Antibody Fv design against RusA

The target is crossover junction endodeoxyribonuclease RusA from Pasteurellaceae: MVELILPYPPSVNDYWRWVSKTRRVVCKRGKDYQWATFLATRNKPKFGGQVEIECDVYFPDNRDRDLDNLGKCILDSLVYSKVIVDDSRKYVKKLTFEDKGNQKGGAVIVRIKERLNVN

The starting Fv, with heavy and light chains each numbered sequentially: VH: QVQLVQSGAEVKKPGASVKVSCKGSGYDFRFNPIHWVRQAPGQRLEWIGEIQQLLNETRYNQKFKGRVTLTVDISASTAYMELSSLRSEDTAVYYCARSDTKFGIMDIWGQGTLVTVSS VL: DVVMTQSPLSLPVTPGEPASISCRSSQSLEDSDGINYVNWYLQKPGQSPQLLIYGNDIRLSGVPDRFSGSGSGTDFTLKISRVEAEDVGVYYCMQVGEDPYTFGQGTKVEIK

Backbone model:
Amino acid sequence: MVELILPYPPSVNDYWRWVSKTRRVVCKRGKDYQWATFLATRNKPKFGGQVEIECDVYFPDNRDRDLDNLGKCILDSLVYSKVIVDDSRKYVKKLTFEDKGNQKGGAVIVRIKERLNVN
Amino acid sequence: QVQLVQSGAEVKKPGASVKVSCKGSGYDFRFNPIHWVRQAPGQRLEWIGEIQQLLNETRYNQKFKGRVTLTVDISASTAYMELSSLRSEDTAVYYCARSDTKFGIMDIWGQGTLVTVSS
Amino acid sequence: DVVMTQSPLSLPVTPGEPASISCRSSQSLEDSDGINYVNWYLQKPGQSPQLLIYGNDIRLSGVPDRFSGSGSGTDFTLKISRVEAEDVGVYYCMQVGEDPYTFGQGTKVEIK
Repeated sequence: MVELILPYPPSVNDYWRWVSKTRRVVCKRGKDYQWATFLATRNKPKFGGQVEIECDVYFPDNRDRDLDNLGKCILDSLVYSKVIVDDSRKYVKKLTFEDKGNQKGGAVIVRIKERLNVN
Repeated sequence: QVQLVQSGAEVKKPGASVKVSCKGSGYDFRFNPIHWVRQAPGQRLEWIGEIQQLLNETRYNQKFKGRVTLTVDISASTAYMELSSLRSEDTAVYYCARSDTKFGIMDIWGQGTLVTVSS
Repeated sequence: DVVMTQSPLSLPVTPGEPASISCRSSQSLEDSDGINYVNWYLQKPGQSPQLLIYGNDIRLSGVPDRFSGSGSGTDFTLKISRVEAEDVGVYYCMQVGEDPYTFGQGTKVEIK
């Protein structure tokens, strides 16, 4: 089991911007998030198989926000940093988000464990 | 108002140990890892290690193998660096620095603690 | 350990003139998507280090735009477009791509 502290992620529209019908680029806020994800993960084990992922979410403010909207940026950043192979159902078998209240600046604690074939 | 305040200068004999404290204020101490860096007179900065308080994880520069211990007292918002088996080449200013949660960079530094090792 | 090599080690400048500081790493600090794991610090006389630039070319909030970083791979440059008296001190490049984090020797910038 691996634990990480990541920043509160940018929105999908702040992470990526479309430059054609089929191509998007990573914006500055997305690159900042990739930077932070690298620093949090470079000394952590990488997972080559199926995983279960739990996210404890500390929101930066009191605005209404949907918990499940955070997953795209978090998971894509974990794929980018090669912590997990891919964010499809083939590889991510459980994904949870828990609202932990507020923290100035926000944060996400990510716990990743290998899905083991056990009796 | 975010600041790190370190303990005062120390004079030690070879073979002794020193424990330097670093108290954080103006932010939630739990979420920002603490790094330790030293600077011997006229020399470059040298990274000692990092403590990730919330995960209870440490990373050490192997140059200090077995001689350095990083700890934290979260309730007191204070990090500690203990360096044992002191030698004259350990004479340096020792800094603590926090990692910013958004970018994972050492953005706020303590004032430094001079440790002098002499016979 | 990744070795960071700065040049020059001493840089006397006239106020209002540009300054350029080079930093070379013993191995590439660039990842496959072009992110460079290099930071730049200034240590003013009698003070703790302060961060100027992270990720090679991104200025920390509050850092004047006369400071810029450039380069990639193993060769990085910090430029000051017009040096002011408050810019004197020792500049360090630092790599965060691999443990242990390592710093260059420092470049002392002073008014001549």

All structures and binding effects here are predicted from modelled interfaces, not measured.

Changing heavy Leu55 to Asn and light Val96 to Met is predicted to hurt binding badly. In the starting baseline, heavy Leu55 rests against target Glu3, Leu4 and Ile5, while light Val96 sits on target Trp35 and Leu39. The mutant cannot be placed reliably, so it is only an inference that Asn is too polar or Met too long.

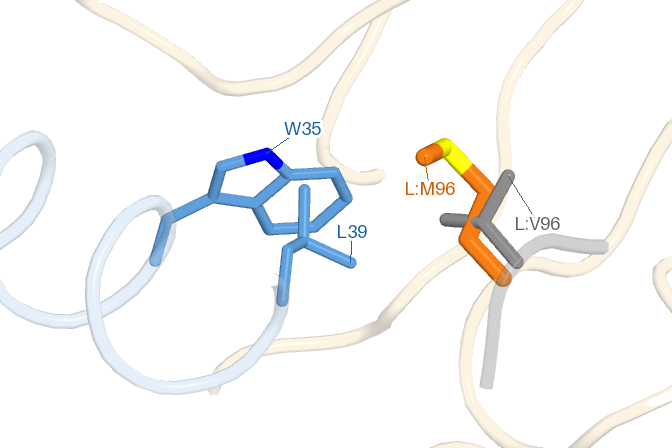
Light Val96 to Met near target Trp35 and Leu39, with the old side chain gray, the new one orange and target residues blue. These views use one predicted model apiece and draw its polar contacts as dashes; the text follows the consensus of the predictions, so the two can differ.

Per the model, heavy Leu55 to Phe with heavy Phe103 to Leu probably boosts affinity greatly. Heavy Phe55 keeps the strand contacts and also reaches target Ile109. Heavy Leu103 retains contact with target Asp32 and the backbone hydrogen bond to target Trp35, and now packs against that ring. Light Tyr54 gains hydrogen bonds to target Lys28 and Asp32. Better nonpolar fit at either site could be responsible, and both replacements enter the baseline.

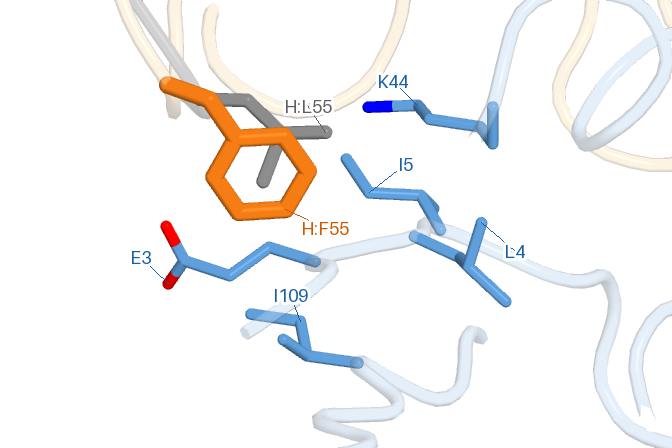
Heavy Leu55 to Phe with target Glu3, Leu4, Ile5, Lys44 and Ile109.

With light Tyr54 to Asn and light Gly55 to Met, predicted engagement of the target wanes sharply. The tyrosine supplies those new hydrogen bonds and leans on target Trp35, which the glycine only grazes. No dependable structure emerges, but Asn may be too short to do the same work, and Met may crowd the site.

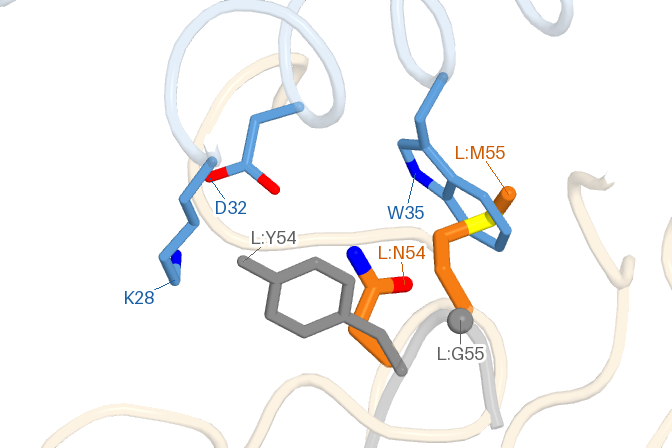
Light Tyr54 to Asn and Gly55 to Met, laid onto the baseline pose, with target Lys28, Asp32 and Trp35.

The model says that heavy Leu54 to Val and Leu103 to Phe, with light Glu98 to Gln and Asp99 to Trp, weaken the interface severely. In the baseline, heavy Leu54 covers target Ile5 and Ile109, and light Asp99 forms a salt bridge with target Arg42. Shortening the leucine or removing two acids near that arginine could be costly, though the mutant's binding mode is uncertain.

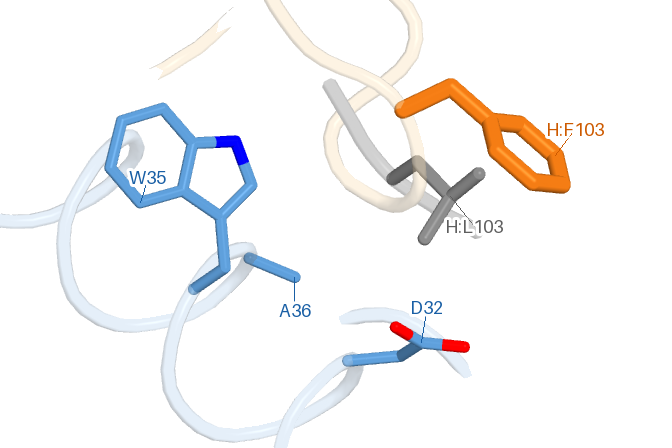
Heavy Leu103 to Phe with target Asp32, Trp35 and Ala36.

Were the binder to take on heavy Phe31 to Leu and light Ile35 to Leu, the expected result would be weaker binding. Heavy Phe31 spans target Tyr58, Gln103, Ala107 and Ile109, whereas Leu reaches only Gln103, suggesting that this patch needs a broad ring. Light residue 35 also shifts from target Trp35 to Tyr80, which may contribute.

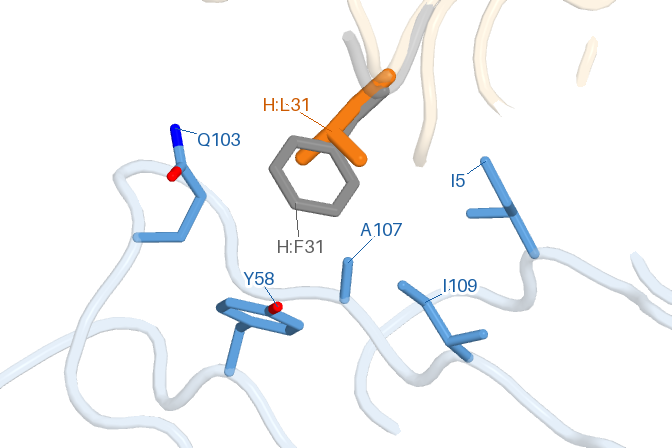
Heavy Phe31 to Leu with target Ile5, Tyr58, Gln103, Ala107 and Ile109.

Changing heavy Gln52 to Leu and heavy Leu103 to Met hurts predicted binding greatly. Heavy residue 52 is marginal to the interface in either form. Heavy Met103 keeps the backbone hydrogen bond but no longer packs against target Asp32 or Trp35, perhaps fitting less snugly than branched Leu. Light Asn39 also leaves target Trp35, and light Tyr54 loses its bond to target Lys28.

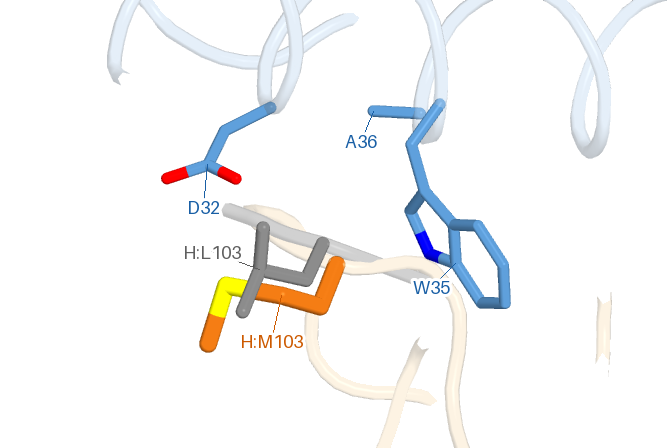
Heavy Leu103 to Met with target Asp32, Trp35 and Ala36.

Per the model, heavy Asp28 to Asn with light Tyr37 to Leu, Tyr54 to Phe and Tyr101 to Arg probably lowers affinity by a wide margin. Lacking a hydroxyl, light Phe54 cannot hydrogen bond to target Lys28 and Asp32. Light Arg101 trades a hydrogen bond to target Arg42 for a like charge beside it. These losses seem to outweigh a new bond from heavy Asn28 to target Gln103 and a salt bridge from light Asp33 to target Lys82.

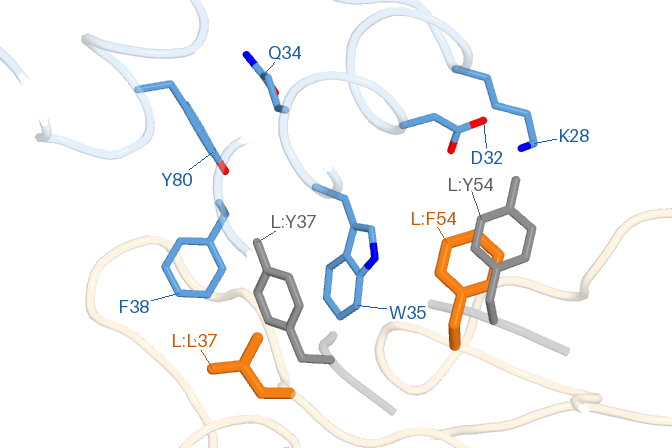
Light Tyr54 to Phe and Tyr37 to Leu with target Lys28, Asp32, Trp35 and Phe38.

With heavy Leu54 to Trp and Lys102 to Val, plus light Asn39 to Tyr and Ile58 to Tyr, modelled engagement falls steeply. Heavy Trp54 covers the same target Ile5 and Ile109 as Leu, and light Tyr39 adds a hydrogen bond to target Trp35. However, light Asp31 and Tyr101 lose their bonds to target Tyr80 and Arg42, respectively. The added bulk may unsettle the wider fit.

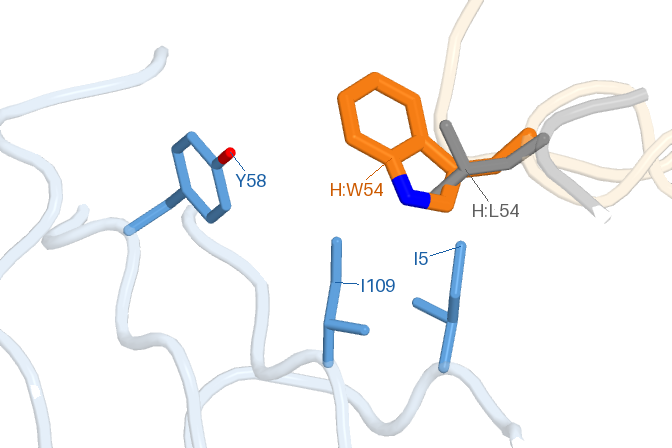
Heavy Leu54 to Trp with target Ile5, Tyr58 and Ile109.

The model says that heavy Arg30 to Met and Lys102 to Ile, with light Glu98 to Asp and Asp99 to Ser, leave the interface far weaker. Of the original four, only light Asp99 has firm contacts, with target Arg42 and Asn43. Their loss may matter, but without a trustworthy mutant structure the cause stays open.

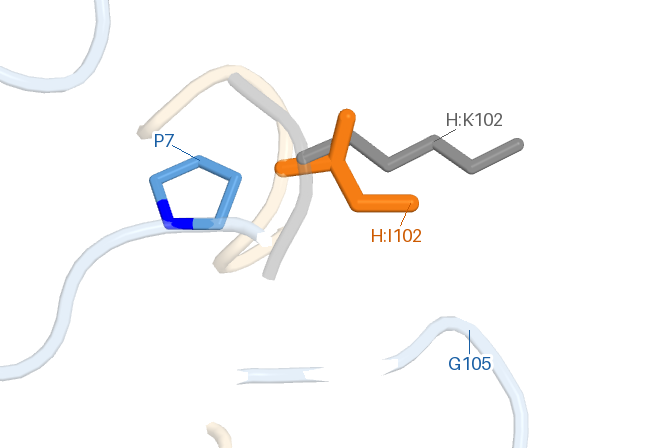
Heavy Lys102 to Ile with target Pro7 and Gly105.

Were the binder to adopt heavy Phe31 to Leu and Leu103 to Arg, with light Tyr37 to Phe and Asp99 to Leu, the prediction would be a large loss of binding. Heavy Leu31 again reaches only target Gln103, and heavy Arg103 keeps only its backbone bond. Light Phe37 preserves its packing, but light Leu99 gives up the salt bridge, and light Tyr54 and Tyr101 lose their hydrogen bonds. The damage is probably cumulative.

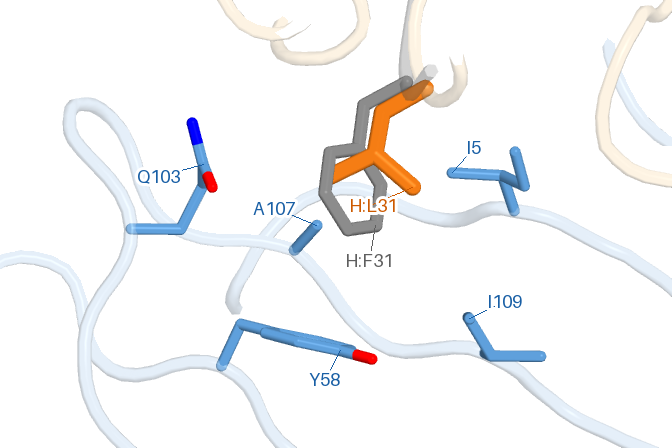
Heavy Phe31 to Leu beside target Tyr58, Gln103, Ala107 and Ile109.

Changing heavy Arg30 to Glu and Leu103 to His, with light Val96 to Leu and Glu98 to Ala, is predicted to hurt binding severely. Heavy His103 loses packing against target Asp32 and Trp35, and light Leu96 loses target Leu39 despite being larger, so shape may matter at both sites. The other two positions have little or no target contact.

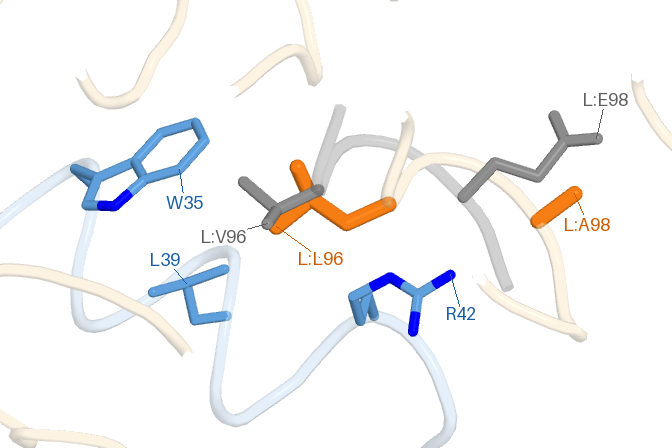
Light Val96 to Leu and Glu98 to Ala with target Trp35, Leu39 and Arg42.

Per the model, heavy Thr101 to Val and Gly104 to Lys, with light Asp31 to Phe and Tyr37 to Phe, probably boost affinity. Both heavy positions previously only skim the target. Now heavy Val101 meets target Ala107, while heavy Lys104 lies along target Ala36 and Leu39 and hydrogen bonds to the target Ile5 backbone. Light Phe31 exchanges a hydrogen bond to target Tyr80 for packing against it and target Phe38, and light Phe37 adds target Leu39. Broader nonpolar contact plausibly offsets the loss of heavy Leu103 and Ile105 packing against target Trp35. All four replacements join the baseline.

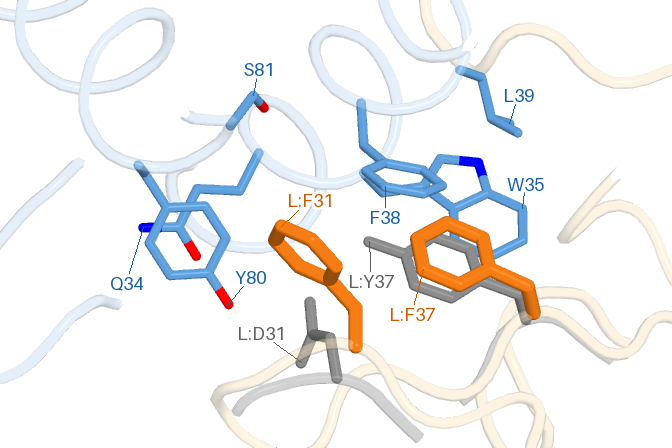
Light Tyr37 to Phe and Asp31 to Phe with target Trp35, Phe38, Leu39 and Tyr80.

With heavy Lys102 to Glu and light Ile35 to Met, predicted engagement wanes. Heavy Glu102 settles against target Pro7, while light Met35 keeps target Trp35 but exchanges target Tyr80 for Gln34. Heavy Val101 loses target Ala107, and heavy Leu103 moves from target Asp32 to Ala36 and Leu39. These mixed changes give no clear explanation.

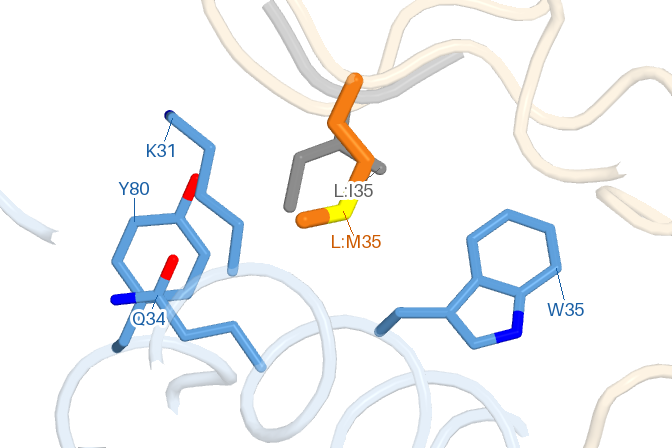
Light Ile35 to Met with target Lys31, Gln34, Trp35 and Tyr80.

The model says that light Gly97 to Phe and Asp99 to Leu leave the interface about as strong as before. Light Phe97 gains packing against target Phe38 and a backbone hydrogen bond to target Arg42. Light Leu99 drops the salt bridge to that arginine, but light Glu98 takes it over, which may compensate. Neither replacement is kept.

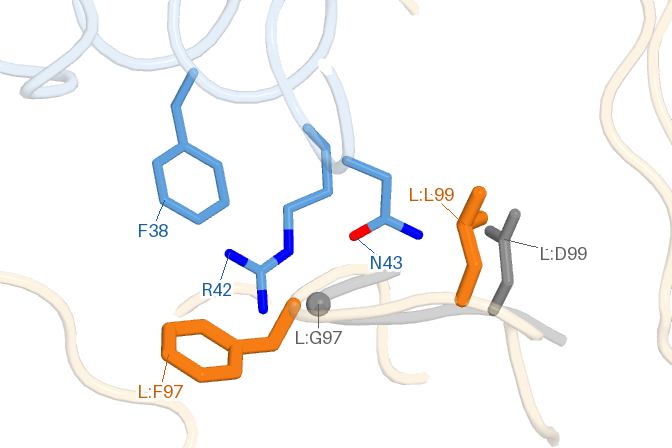
Light Gly97 to Phe and Asp99 to Leu with target Phe38, Arg42 and Asn43.

The best design carries heavy Phe55, Val101, Leu103 and Lys104 with light Phe31 and Phe37. Its interface is confidently modelled, and it is predicted to bind far better than the start: VH: QVQLVQSGAEVKKPGASVKVSCKGSGYDFRFNPIHWVRQAPGQRLEWIGEIQQLFNETRYNQKFKGRVTLTVDISASTAYMELSSLRSEDTAVYYCARSDVKLKIMDIWGQGTLVTVSS VL: DVVMTQSPLSLPVTPGEPASISCRSSQSLEFSDGINFVNWYLQKPGQSPQLLIYGNDIRLSGVPDRFSGSGSGTDFTLKISRVEAEDVGVYYCMQVGEDPYTFGQGTKVEIK

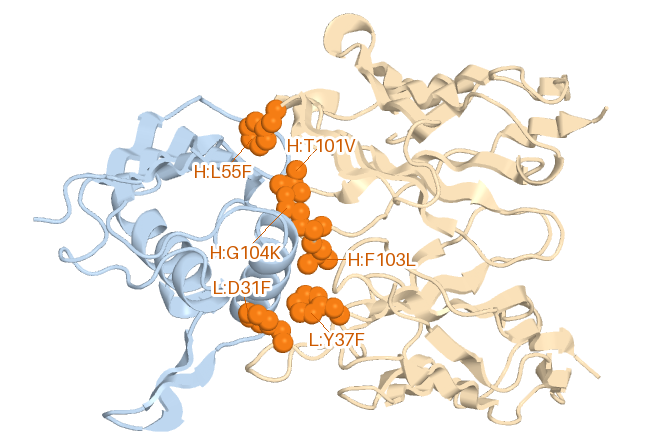
The final complex, with the target pale blue, the binder pale orange and the replaced side chains as orange spheres.

The predictions favor nonpolar coverage of two target surfaces, although no replacement is tested alone. The strands around target Ile5, Ala107 and Ile109 suit rings at heavy 31 and 55 and aliphatic side chains at heavy 54 and 101. The helical face around target Trp35, Phe38, Leu39 and Tyr80 suits Phe at light 31 and 37, with branched heavy Leu103, light Ile35 and light Val96. Heavy Lys104 links the two surfaces. The favored polar partners are light Tyr54 for target Lys28 and Asp32, and light Tyr101 plus a nearby acid for target Arg42. The predictions argue against shrinking heavy Phe31, replacing heavy Leu103, enlarging light Val96, removing the light Tyr54 hydroxyl or adding positive charge beside target Arg42.